# Editing a minibinder against a GGDEF domain-containing protein

The site on this GGDEF domain-containing protein from Nitrospiraceae posed a mixed chemical problem. A helix displayed aromatic and aliphatic side chains between charges of opposite sign, while the neighbouring loops exposed carboxylates, hydroxyls and bare backbone. A binder had to cover the greasy surface and also repay the polar groups for any water it displaced.

The target sequence: MYHEEAFRYLLASEAKRSVRSGYSFKVLLIYSIDKQGLIVHMDRDVVDTVVEALLRAVRETDYIGWYRQGHIVGAVLTVLGQDSEVEVSARIQQRLMDMIRTEVSAEKNSHLQVRICQQHELEGIE

The starting design, a helical minibinder of 65 residues: SPERLERIIREIRENMERKIRRRGDRAPVVRAKYRSRIGWLLEAARQNGAPERIIRRLEDLLRLL

Modelled complex:
Amino acid sequence: MYHEEAFRYLLASEAKRSVRSGYSFKVLLIYSIDKQGLIVHMDRDVVDTVVEALLRAVRETDYIGWYRQGHIVGAVLTVLGQDSEVEVSARIQQRLMDMIRTEVSAEKNSHLQVRICQQHELEGIE
Amino acid sequence: SPERLERIIREIRENMERKIRRRGDRAPVVRAKYRSRIGWLLEAARQNGAPERIIRRLEDLLRLL
């Protein structure tokens, strides 16, 4: 799992390659919110569970790290095609939610968010 | 800064080595993907005029793959 500066560097590099080569990729983001909808620090036990679930759900070519250190876990999904990869993205999201439901307490799970974003959608989260 | 890039490259190497070790028989697939990724990073670094120290670090990574 990459620290924030390495993850952000790899993400920026992937974004440049995507534009140059004309392919698309997606970023999966996982974070906790409070009652006001503000992103809050993730407990270590939740992080460990989320990271293990990601390692089982993503391909060996994808990379996992901190999008925002201690707050937002990210994964870069680099093997995506056109419409056929939409089902793969949804399957990854569902698999993650199922694994998290079984290993994270119901209280912490209800505040946990899992989003799959395209590159241009990331500006709203920063 | 060159120091920041060196830390990032060191972290990339550590994660690469860990993933290759973990995969066993699938290690060649991981090596091929990292070779492509590091090759892209090296090309970009050369085009942007990165310091020779950074270029050499990236070249060293390719030699491990």
């Amino acid at each position: 799992m990459y620290h924030e500066e390495a993850f952000r560097y790899l993400l920026a590099s992937e974004a440049k390659r995507s534009v140059r080569s004309g392919y698309s990729f997606k970023v999966l983001l996982i974070y906790s919110i409070d009652k006001q909808g503000l992103i809050v620090h993730m407990d270590r036990d939740v992080v460990d569970t989320v990271v293990e679930a990601l390692l089982r759900a993503v391909r060996e070519t994808d990379y996992i790290g901190w999008y925002r250190q201690g707050h937002i876990v990210g994964a870069v999904l680099t093997v995506l095609g056109q419409d056929s990869e939409v089902e793969v993205s949804a399957r990854i999201q569902q698999r993650l939610m199922d694994m998290i439901r079984t290993e994270v307490s119901a209280e912490k799970n209800s505040h946990l968010q899992v989003r799959i974003c395209q590159q241009h959608e990331l500006e709203g989260i920063e | 800064s060159p120091e920041r890039l060196e830390r990032i490259i060191r972290e990339i190497r550590e994660n690469m080595e860990r993933k290759i070790r973990r995969r066993g028989d699938r290690a060649p697939v991981v090596r091929a993907k990292y070779r492509s990724r590091i090759g892209w990073l090296l090309e970009a670094a050369r085009q942007n005029g990165a310091p020779e120290r950074i270029i050499r670090r990236l070249e060293d990574l390719l030699r491990l793959l």

All structures and all shifts in binding described here were computed, and none was checked by experiment. Each variant was made from the best design so far, the incumbent, and compared with it.

## Arg4Gln

Arg4, in the binder's first helix, formed a salt bridge with target Glu5. Replacing it with glutamine left the ranking about the same, and the starting design stayed. Gln4 only grazed Glu5, suggesting that this bridge was dispensable, perhaps because binder Arg7 paired with the same carboxylate.

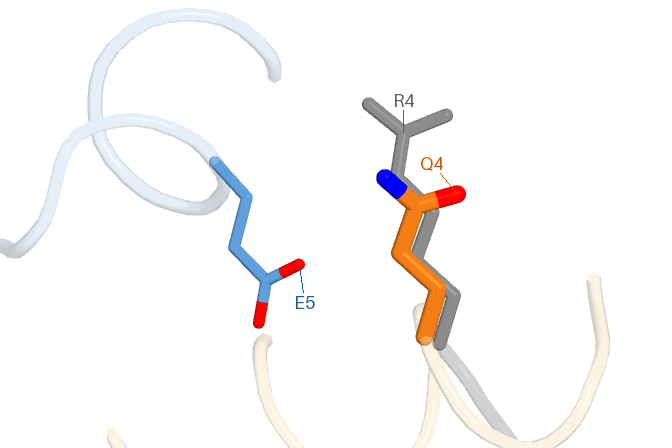
Arg4Gln beside target Glu5, with the old side chain in gray, the new one in orange and the target residue in blue. Only one of the repeated predictions is pictured each time, with dashes for its possible hydrogen bonds; a bond that most other predictions lack is treated as absent in the text.

## Glu43Gln

Glu43, in the binder's second helix, lay just within reach of target Arg20. Exchanging its acid for an amide made no appreciable difference to predicted affinity, and the edit was not kept. Gln43 remained equally peripheral, which probably explained the indifference, although binder Arg37 gained packing against target Thr61.

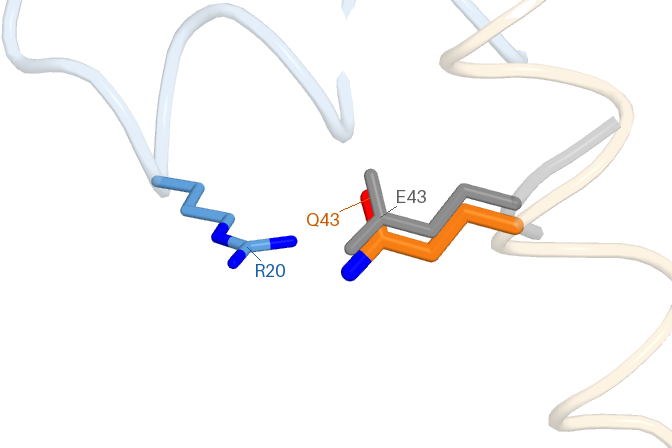
Glu43Gln beside target Arg20.

## Arg4Leu + Arg26Tyr + Tyr34Val + Arg37Glu

Binder Arg4 and the loop residue Arg26 paired with target Glu5 and Glu60, respectively. In the second helix, Tyr34 hydrogen-bonded to target Tyr2, and Arg37 lay against target Leu10 and Tyr63. With all four replaced, the variant ranked far lower and was discarded. It could not be placed reliably on the target. Stripping positive charge from a face that met acidic residues was a plausible cause, but no single edit could be blamed.

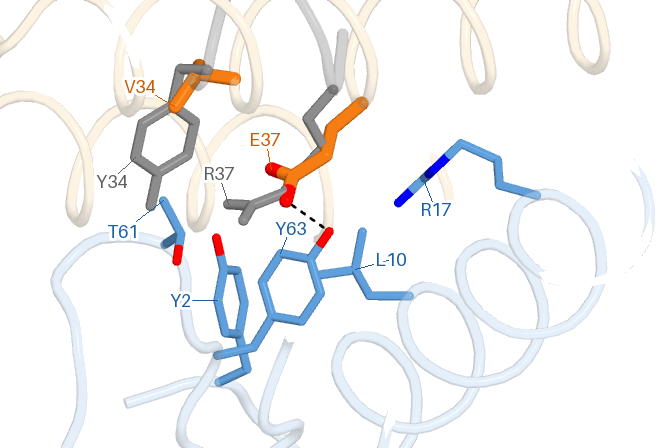
Arg37Glu and Tyr34Val with target Tyr2, Leu10, Arg17, Thr61 and Tyr63.

## Val30Thr

Val30, in the binder's second helix, rested against target Glu60, and threonine offered a similar shape with a hydroxyl in place of a methyl. The modelled interface improved, making this variant the incumbent. Thr30 itself hardly touched Glu60, whose salt bridge to binder Arg26 gave way to one with Lys33. Binder Arg4 and Ile12 gained packing on target Glu5 and Tyr9, while Tyr34 lost its bond to target Tyr2. A polar residue may have been a better neighbour for the carboxylate, though the benefit could have come from these rearrangements.

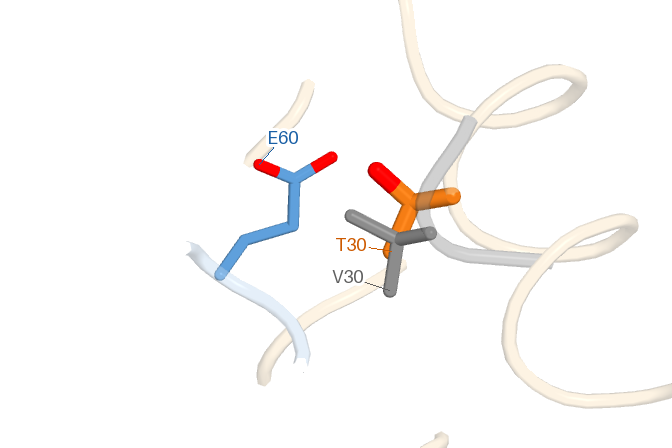
Val30Thr beside target Glu60.

## Ser36Glu

Ser36, further along the same helix, had no persistent contact with the target. Glutamate here was predicted to strengthen binding and was carried forward. Glu36 found no steady partner either, but binder Arg37 lost both a salt bridge to target Glu14 and an unfavourable approach to target Arg17. The added acid may have tempered the local positive charge; direct contacts did not explain the gain.

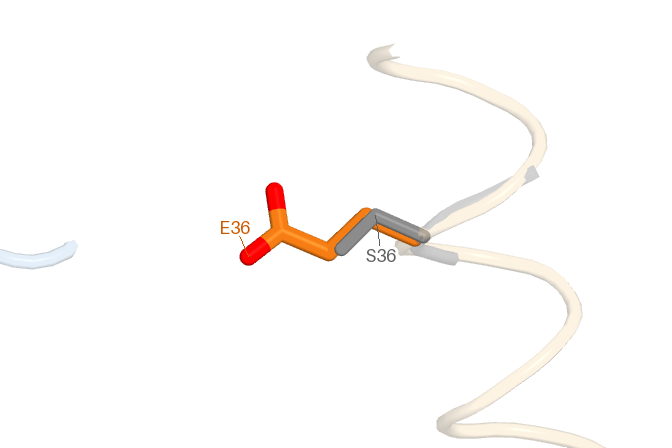
Ser36Glu, with no target residue near enough to be drawn.

## Leu5Met

Leu5, in the binder's first helix, leaned on the ring of target Tyr9. The methionine variant was inferior by the score, so leucine stayed. Met5 still met Tyr9, but binder Glu43 lost a salt bridge to target Arg20, and binder Asn48 a hydrogen bond to target Lys16. The branched, less flexible leucine may have seated the binder more precisely.

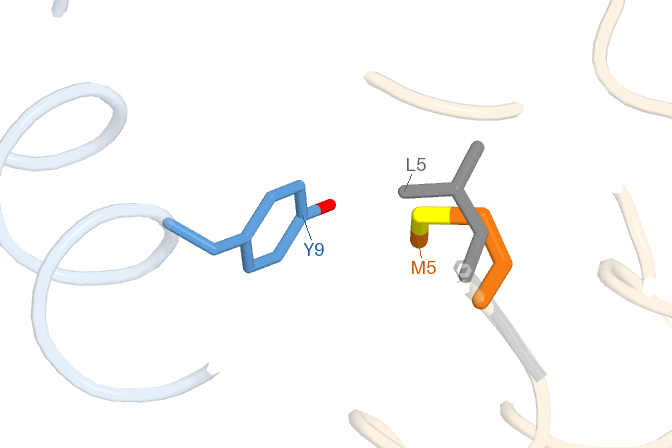
Leu5Met beside target Tyr9.

## Glu11His + Asn48Ala

Binder Glu11 nestled among target Tyr2, His3 and Ala6, hydrogen-bonding to both the backbone and the side chain of His3. Asn48, in the second helix, bonded to and lay against target Lys16. Predicted affinity was much lower after the double edit, which was dropped.

His11 preserved the packing and the backbone bond but not the bond to the His3 side chain, and Ala48 had no lasting contact. Binder Arg7 also lost its bridge to target Glu5, although Asn15 gained a bond to the backbone of target Met1. Lost polar pairing at either edited position could have been responsible.

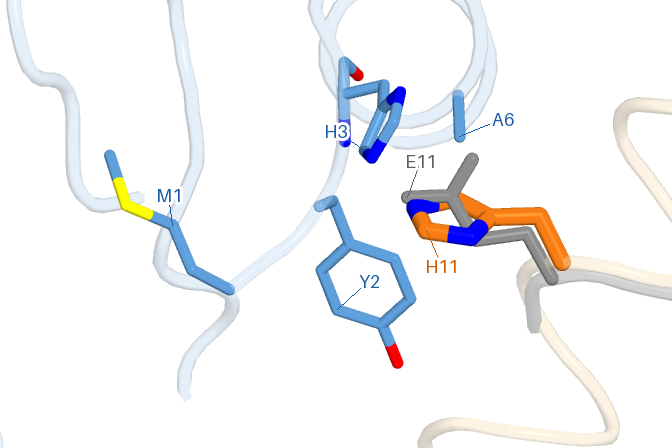
Glu11His among target Met1, Tyr2, His3 and Ala6.

## Arg4Gln + Arg23Ala + Trp40Phe + Leu41Gln

In the incumbent, Arg4 and the loop residue Arg23 formed salt bridges with target Glu5 and Glu60, while Trp40 and Leu41 in the second helix covered target Arg17 and Leu10. The combination ranked lower and was not adopted.

Gln4 hydrogen-bonded to Glu5, Ala23 scarcely reached Glu60, Phe40 lay across target Lys16, Arg17 and Arg20, and Gln41 bonded to target Tyr9. Glu60 traded binder Lys33 for Arg26. Since Arg4Gln alone had been neutral earlier, the cost more likely came from the missing loop charge, the smaller ring or the amide placed at a hydrophobic contact.

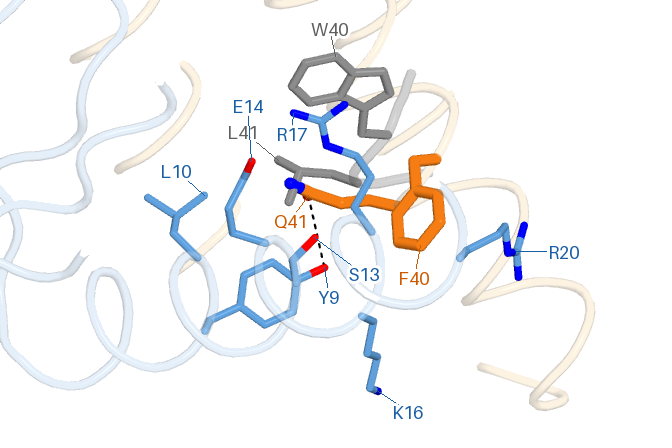
Trp40Phe and Leu41Gln with target residues including Tyr9, Leu10, Ser13, Lys16, Arg17 and Arg20.

## Val29Glu + Arg37Gln

Both positions lay in the binder's second helix, where Val29 had no regular target partner and Arg37 now hydrogen-bonded to target Thr61 and Thr78. The variant was superior by the score and became the incumbent. Glu29 stayed out of contact, whereas Gln37 bonded to the backbone of Thr61 and to target Tyr63, packing against both residues. A neutral amide, able to donate and accept hydrogen bonds, may have suited this spot near target Arg17 better than a cation, but its effect was not separated from that of Glu29.

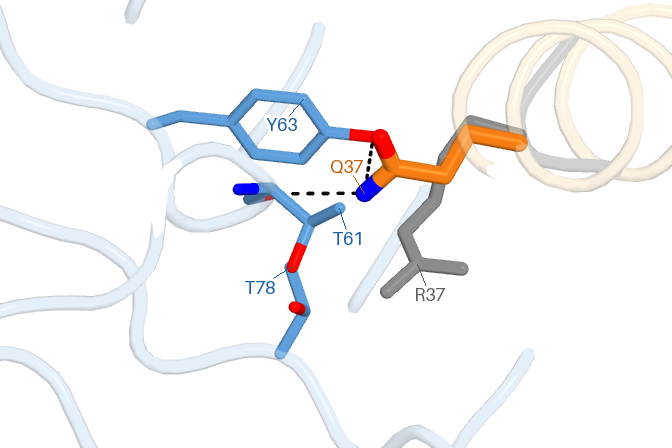
Arg37Gln with target Thr61, Tyr63 and Thr78.

## Pro2Asp

Pro2, at the start of the binder's first helix, made no sustained contact with the target. With aspartate there, the ranking was essentially unchanged and the incumbent stood. Asp2 likewise had no partner, consistent with a tolerant position outside the interface.

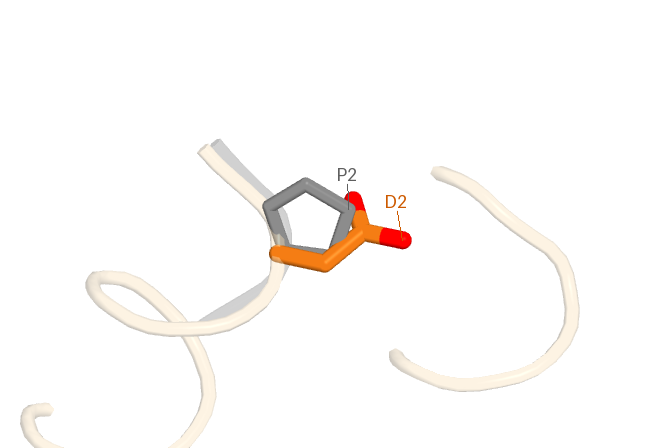
Pro2Asp, with no target residue close enough to appear.

## Pro2Asp + Ala27Asp + Ile38Val + Asp60Ala

None of these binder residues steadily touched the target: Pro2 sat in the first helix, Ala27 in the loop, Ile38 in the second helix and Asp60 in the third. Together the edits gave higher predicted affinity, and all four were carried forward.

The new side chains also stayed off the target, but the binder shifted its seat. Its Arg26 regained a salt bridge to target Glu60, and Tyr34 bonded to that same acid, while Lys33 let go of it. Binder Gln37 and Trp40 lost packing on target Thr61 and Leu80. The benefit was presumably indirect and could not be assigned to one edit.

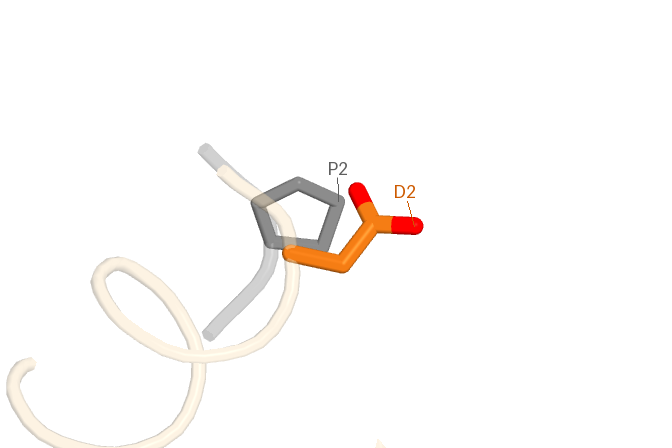
Pro2Asp in the combined variant, with no target residue within drawing distance.

## Arg4Pro + Gln37Asn

Binder Arg4 paired with target Glu5, and Gln37 bonded to the target's Thr61 backbone and to Tyr63. These replacements were predicted to weaken binding greatly, and neither was kept. No dependable bound arrangement emerged. Proline may have disturbed the first helix, or asparagine, a methylene shorter than glutamine, may have fallen short of its partners.

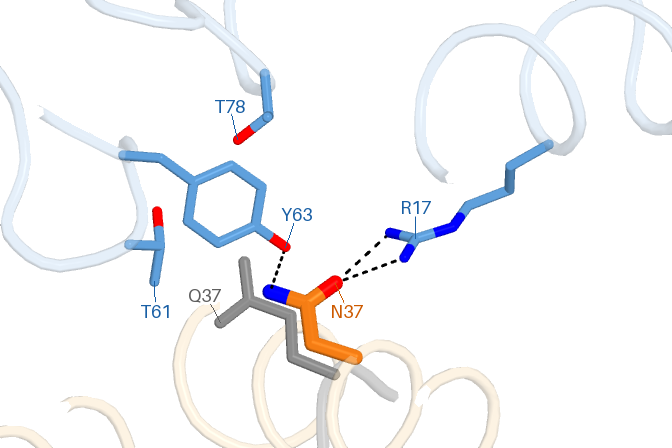
Gln37Asn with target Arg17, Thr61, Tyr63 and Thr78.

## Arg23Gly + Lys33Ala + Gln37Arg + Trp40Phe

Binder Arg23 bridged to target Glu60, Lys33 lay along Thr61, Gln37 bonded to Thr61 and Tyr63, and Trp40 covered Arg17. The modelled interface deteriorated sharply when all were changed, and the incumbent remained.

Gly23 lost contact and Ala33 only brushed Thr61. Arg37 bonded to the Thr61 backbone and to target Thr78 but brought its charge close to Arg17, while Phe40 again spread over target Lys16, Arg17 and Arg20. Binder Arg26, Thr30 and Tyr34 all lost interactions with Glu60. Repulsion and a looser hold on that loop were both plausible contributors.

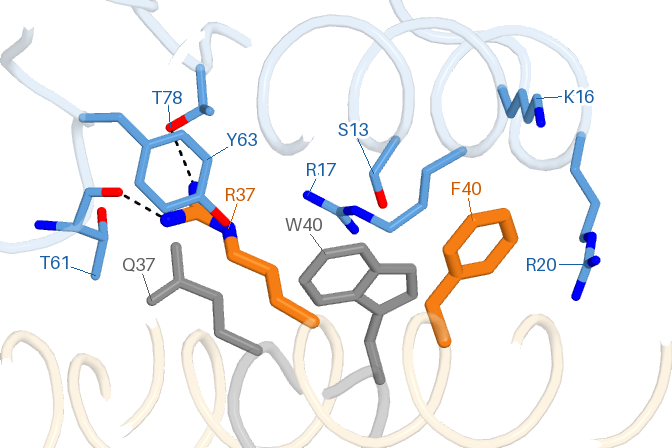
Gln37Arg and Trp40Phe with target residues including Lys16, Arg17, Arg20, Thr61, Tyr63 and Thr78.

## Lys33Ser

Binder Lys33, which lay against target Thr61, was next shortened to serine on its own. This variant ranked far below the incumbent and was set aside. Ser33 made only glancing contact with Thr61, and new packing of binder Trp40 on target Arg20 did not compensate. Since the lysine no longer held a salt bridge, its long aliphatic stem probably mattered, although its charge may also have acted at a distance.

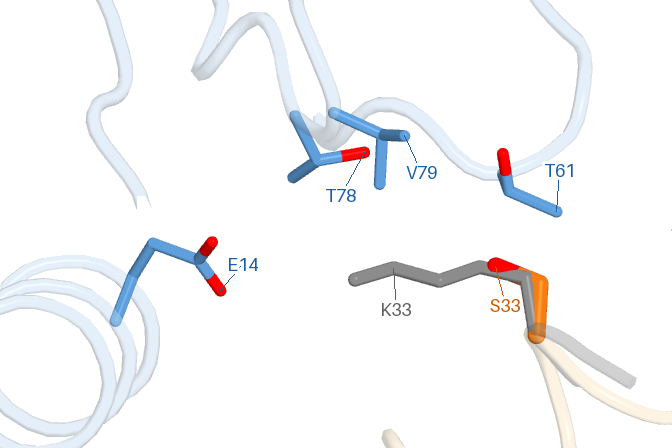
Lys33Ser with target Glu14, Thr61, Thr78 and Val79.

## Glu11Val

Glu11, in the binder's first helix, still bonded to the backbone and side chain of target His3 and touched Tyr2 and Ala6. Valine lowered predicted affinity drastically and was rejected. The variant had no trustworthy placement from which to read contacts. Valine's side chain cannot hydrogen-bond and is less suited to a helix; together with the earlier histidine variant, this pointed to the carboxylate as an anchor.

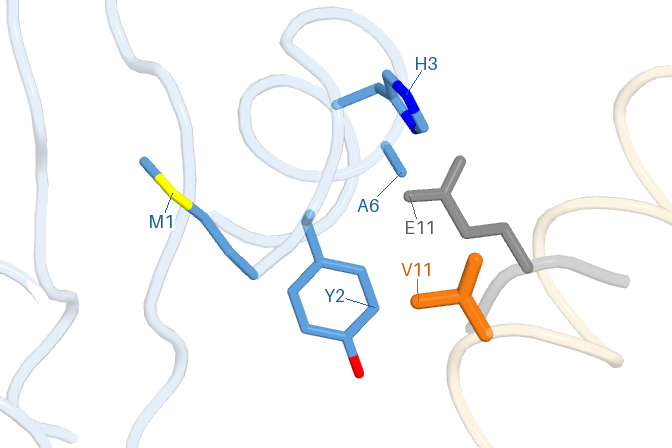
Glu11Val, laid onto the earlier design's pose, with target Met1, Tyr2, His3 and Ala6.

## Arg7Tyr + Asn15Glu

On either side of binder Glu11, Arg7 paired with target Glu5, and Asn15 bonded to and rested on target Tyr2. The double variant was far inferior by the score and went no further. Its position on the target was uncertain. Removing a cation and adding an anion opposite an acidic surface could have explained the loss, but the edits were not tried separately.

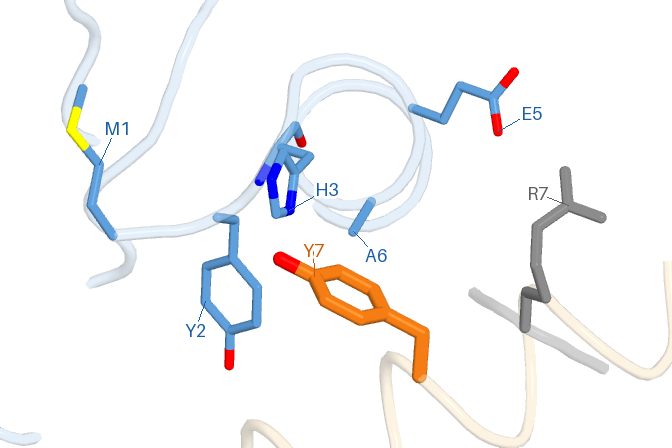
Arg7Tyr, superimposed on the earlier design's pose, with target Met1, Tyr2, His3, Glu5 and Ala6.

## Lys33Ser + Glu36Gly

In the binder's second helix, Lys33 lay against target Thr61, and Glu36 just skimmed target Tyr23. The pair of edits was predicted to weaken binding and was not retained. Here Ser33 did pack against Thr61, while Gly36 came marginally close to target Arg17. Binder Ile12 and Trp40 gained contacts with target Ala6 and Arg20. This packing might explain why the penalty was milder than for Lys33Ser alone, even though glycine generally destabilizes helices.

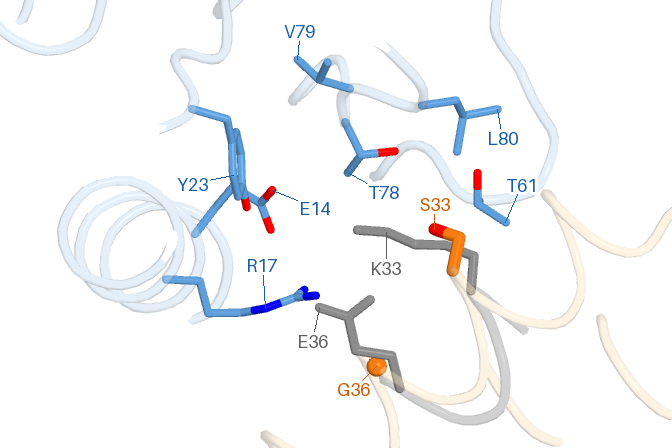
Lys33Ser and Glu36Gly with target residues including Glu14, Arg17, Tyr23, Thr61 and Thr78.

## The final design and what the target wanted

The best design overall: SDERLERIIREIRENMERKIRRRGDRDPETRAKYREQVGWLLEAARQNGAPERIIRRLEALLRLL

It carried Pro2Asp + Ala27Asp + Val29Glu + Val30Thr + Ser36Glu + Arg37Gln + Ile38Val + Asp60Ala. It ranked far higher than the starting design, and its interface was predicted with confidence.

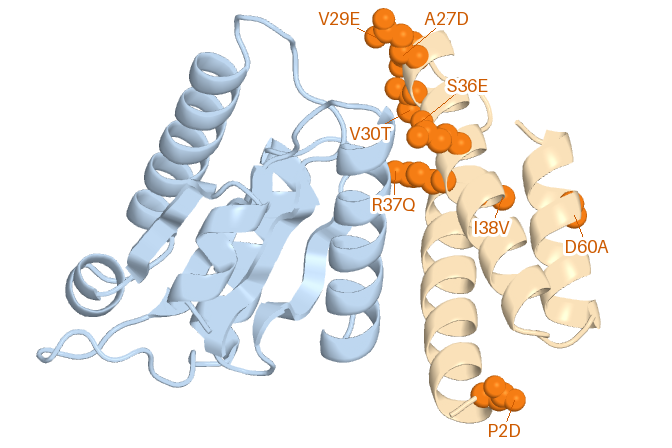
The whole final complex, with the target in pale blue, the binder in pale orange and side chains that differ from the start as orange spheres.

The predictions favoured keeping the binding face of the first helix. Binder Leu5, Ile8 and Ile12 supplied branched hydrophobic side chains for target Ala6, Tyr9 and Leu10. Around them, Glu11 offered a carboxylate to target His3, Asn15 an amide to Tyr2, and Arg7 a cation to Glu5, while position 4 tolerated glutamine.

At the target's Glu60 loop, the favoured design brought binder Lys19 to the backbone and surrounded the acid with Arg23, Arg26, Thr30 and Tyr34. It also placed a long lysine at position 33 against target Thr61, a neutral glutamine at 37 between Thr61 and Tyr63, and a broad aromatic ring at 40 over target Arg17.

Single edits directly supported leucine at binder position 5, glutamate at 11, threonine at 30, lysine at 33 and glutamate at 36; the other preferences rested on combined edits or modelled contacts alone. The predictions argued chiefly against removing the Glu11 carboxylate or shortening Lys33 and, more tentatively, against stripping the cations that faced the target's acids or placing a positive charge beside its Arg17.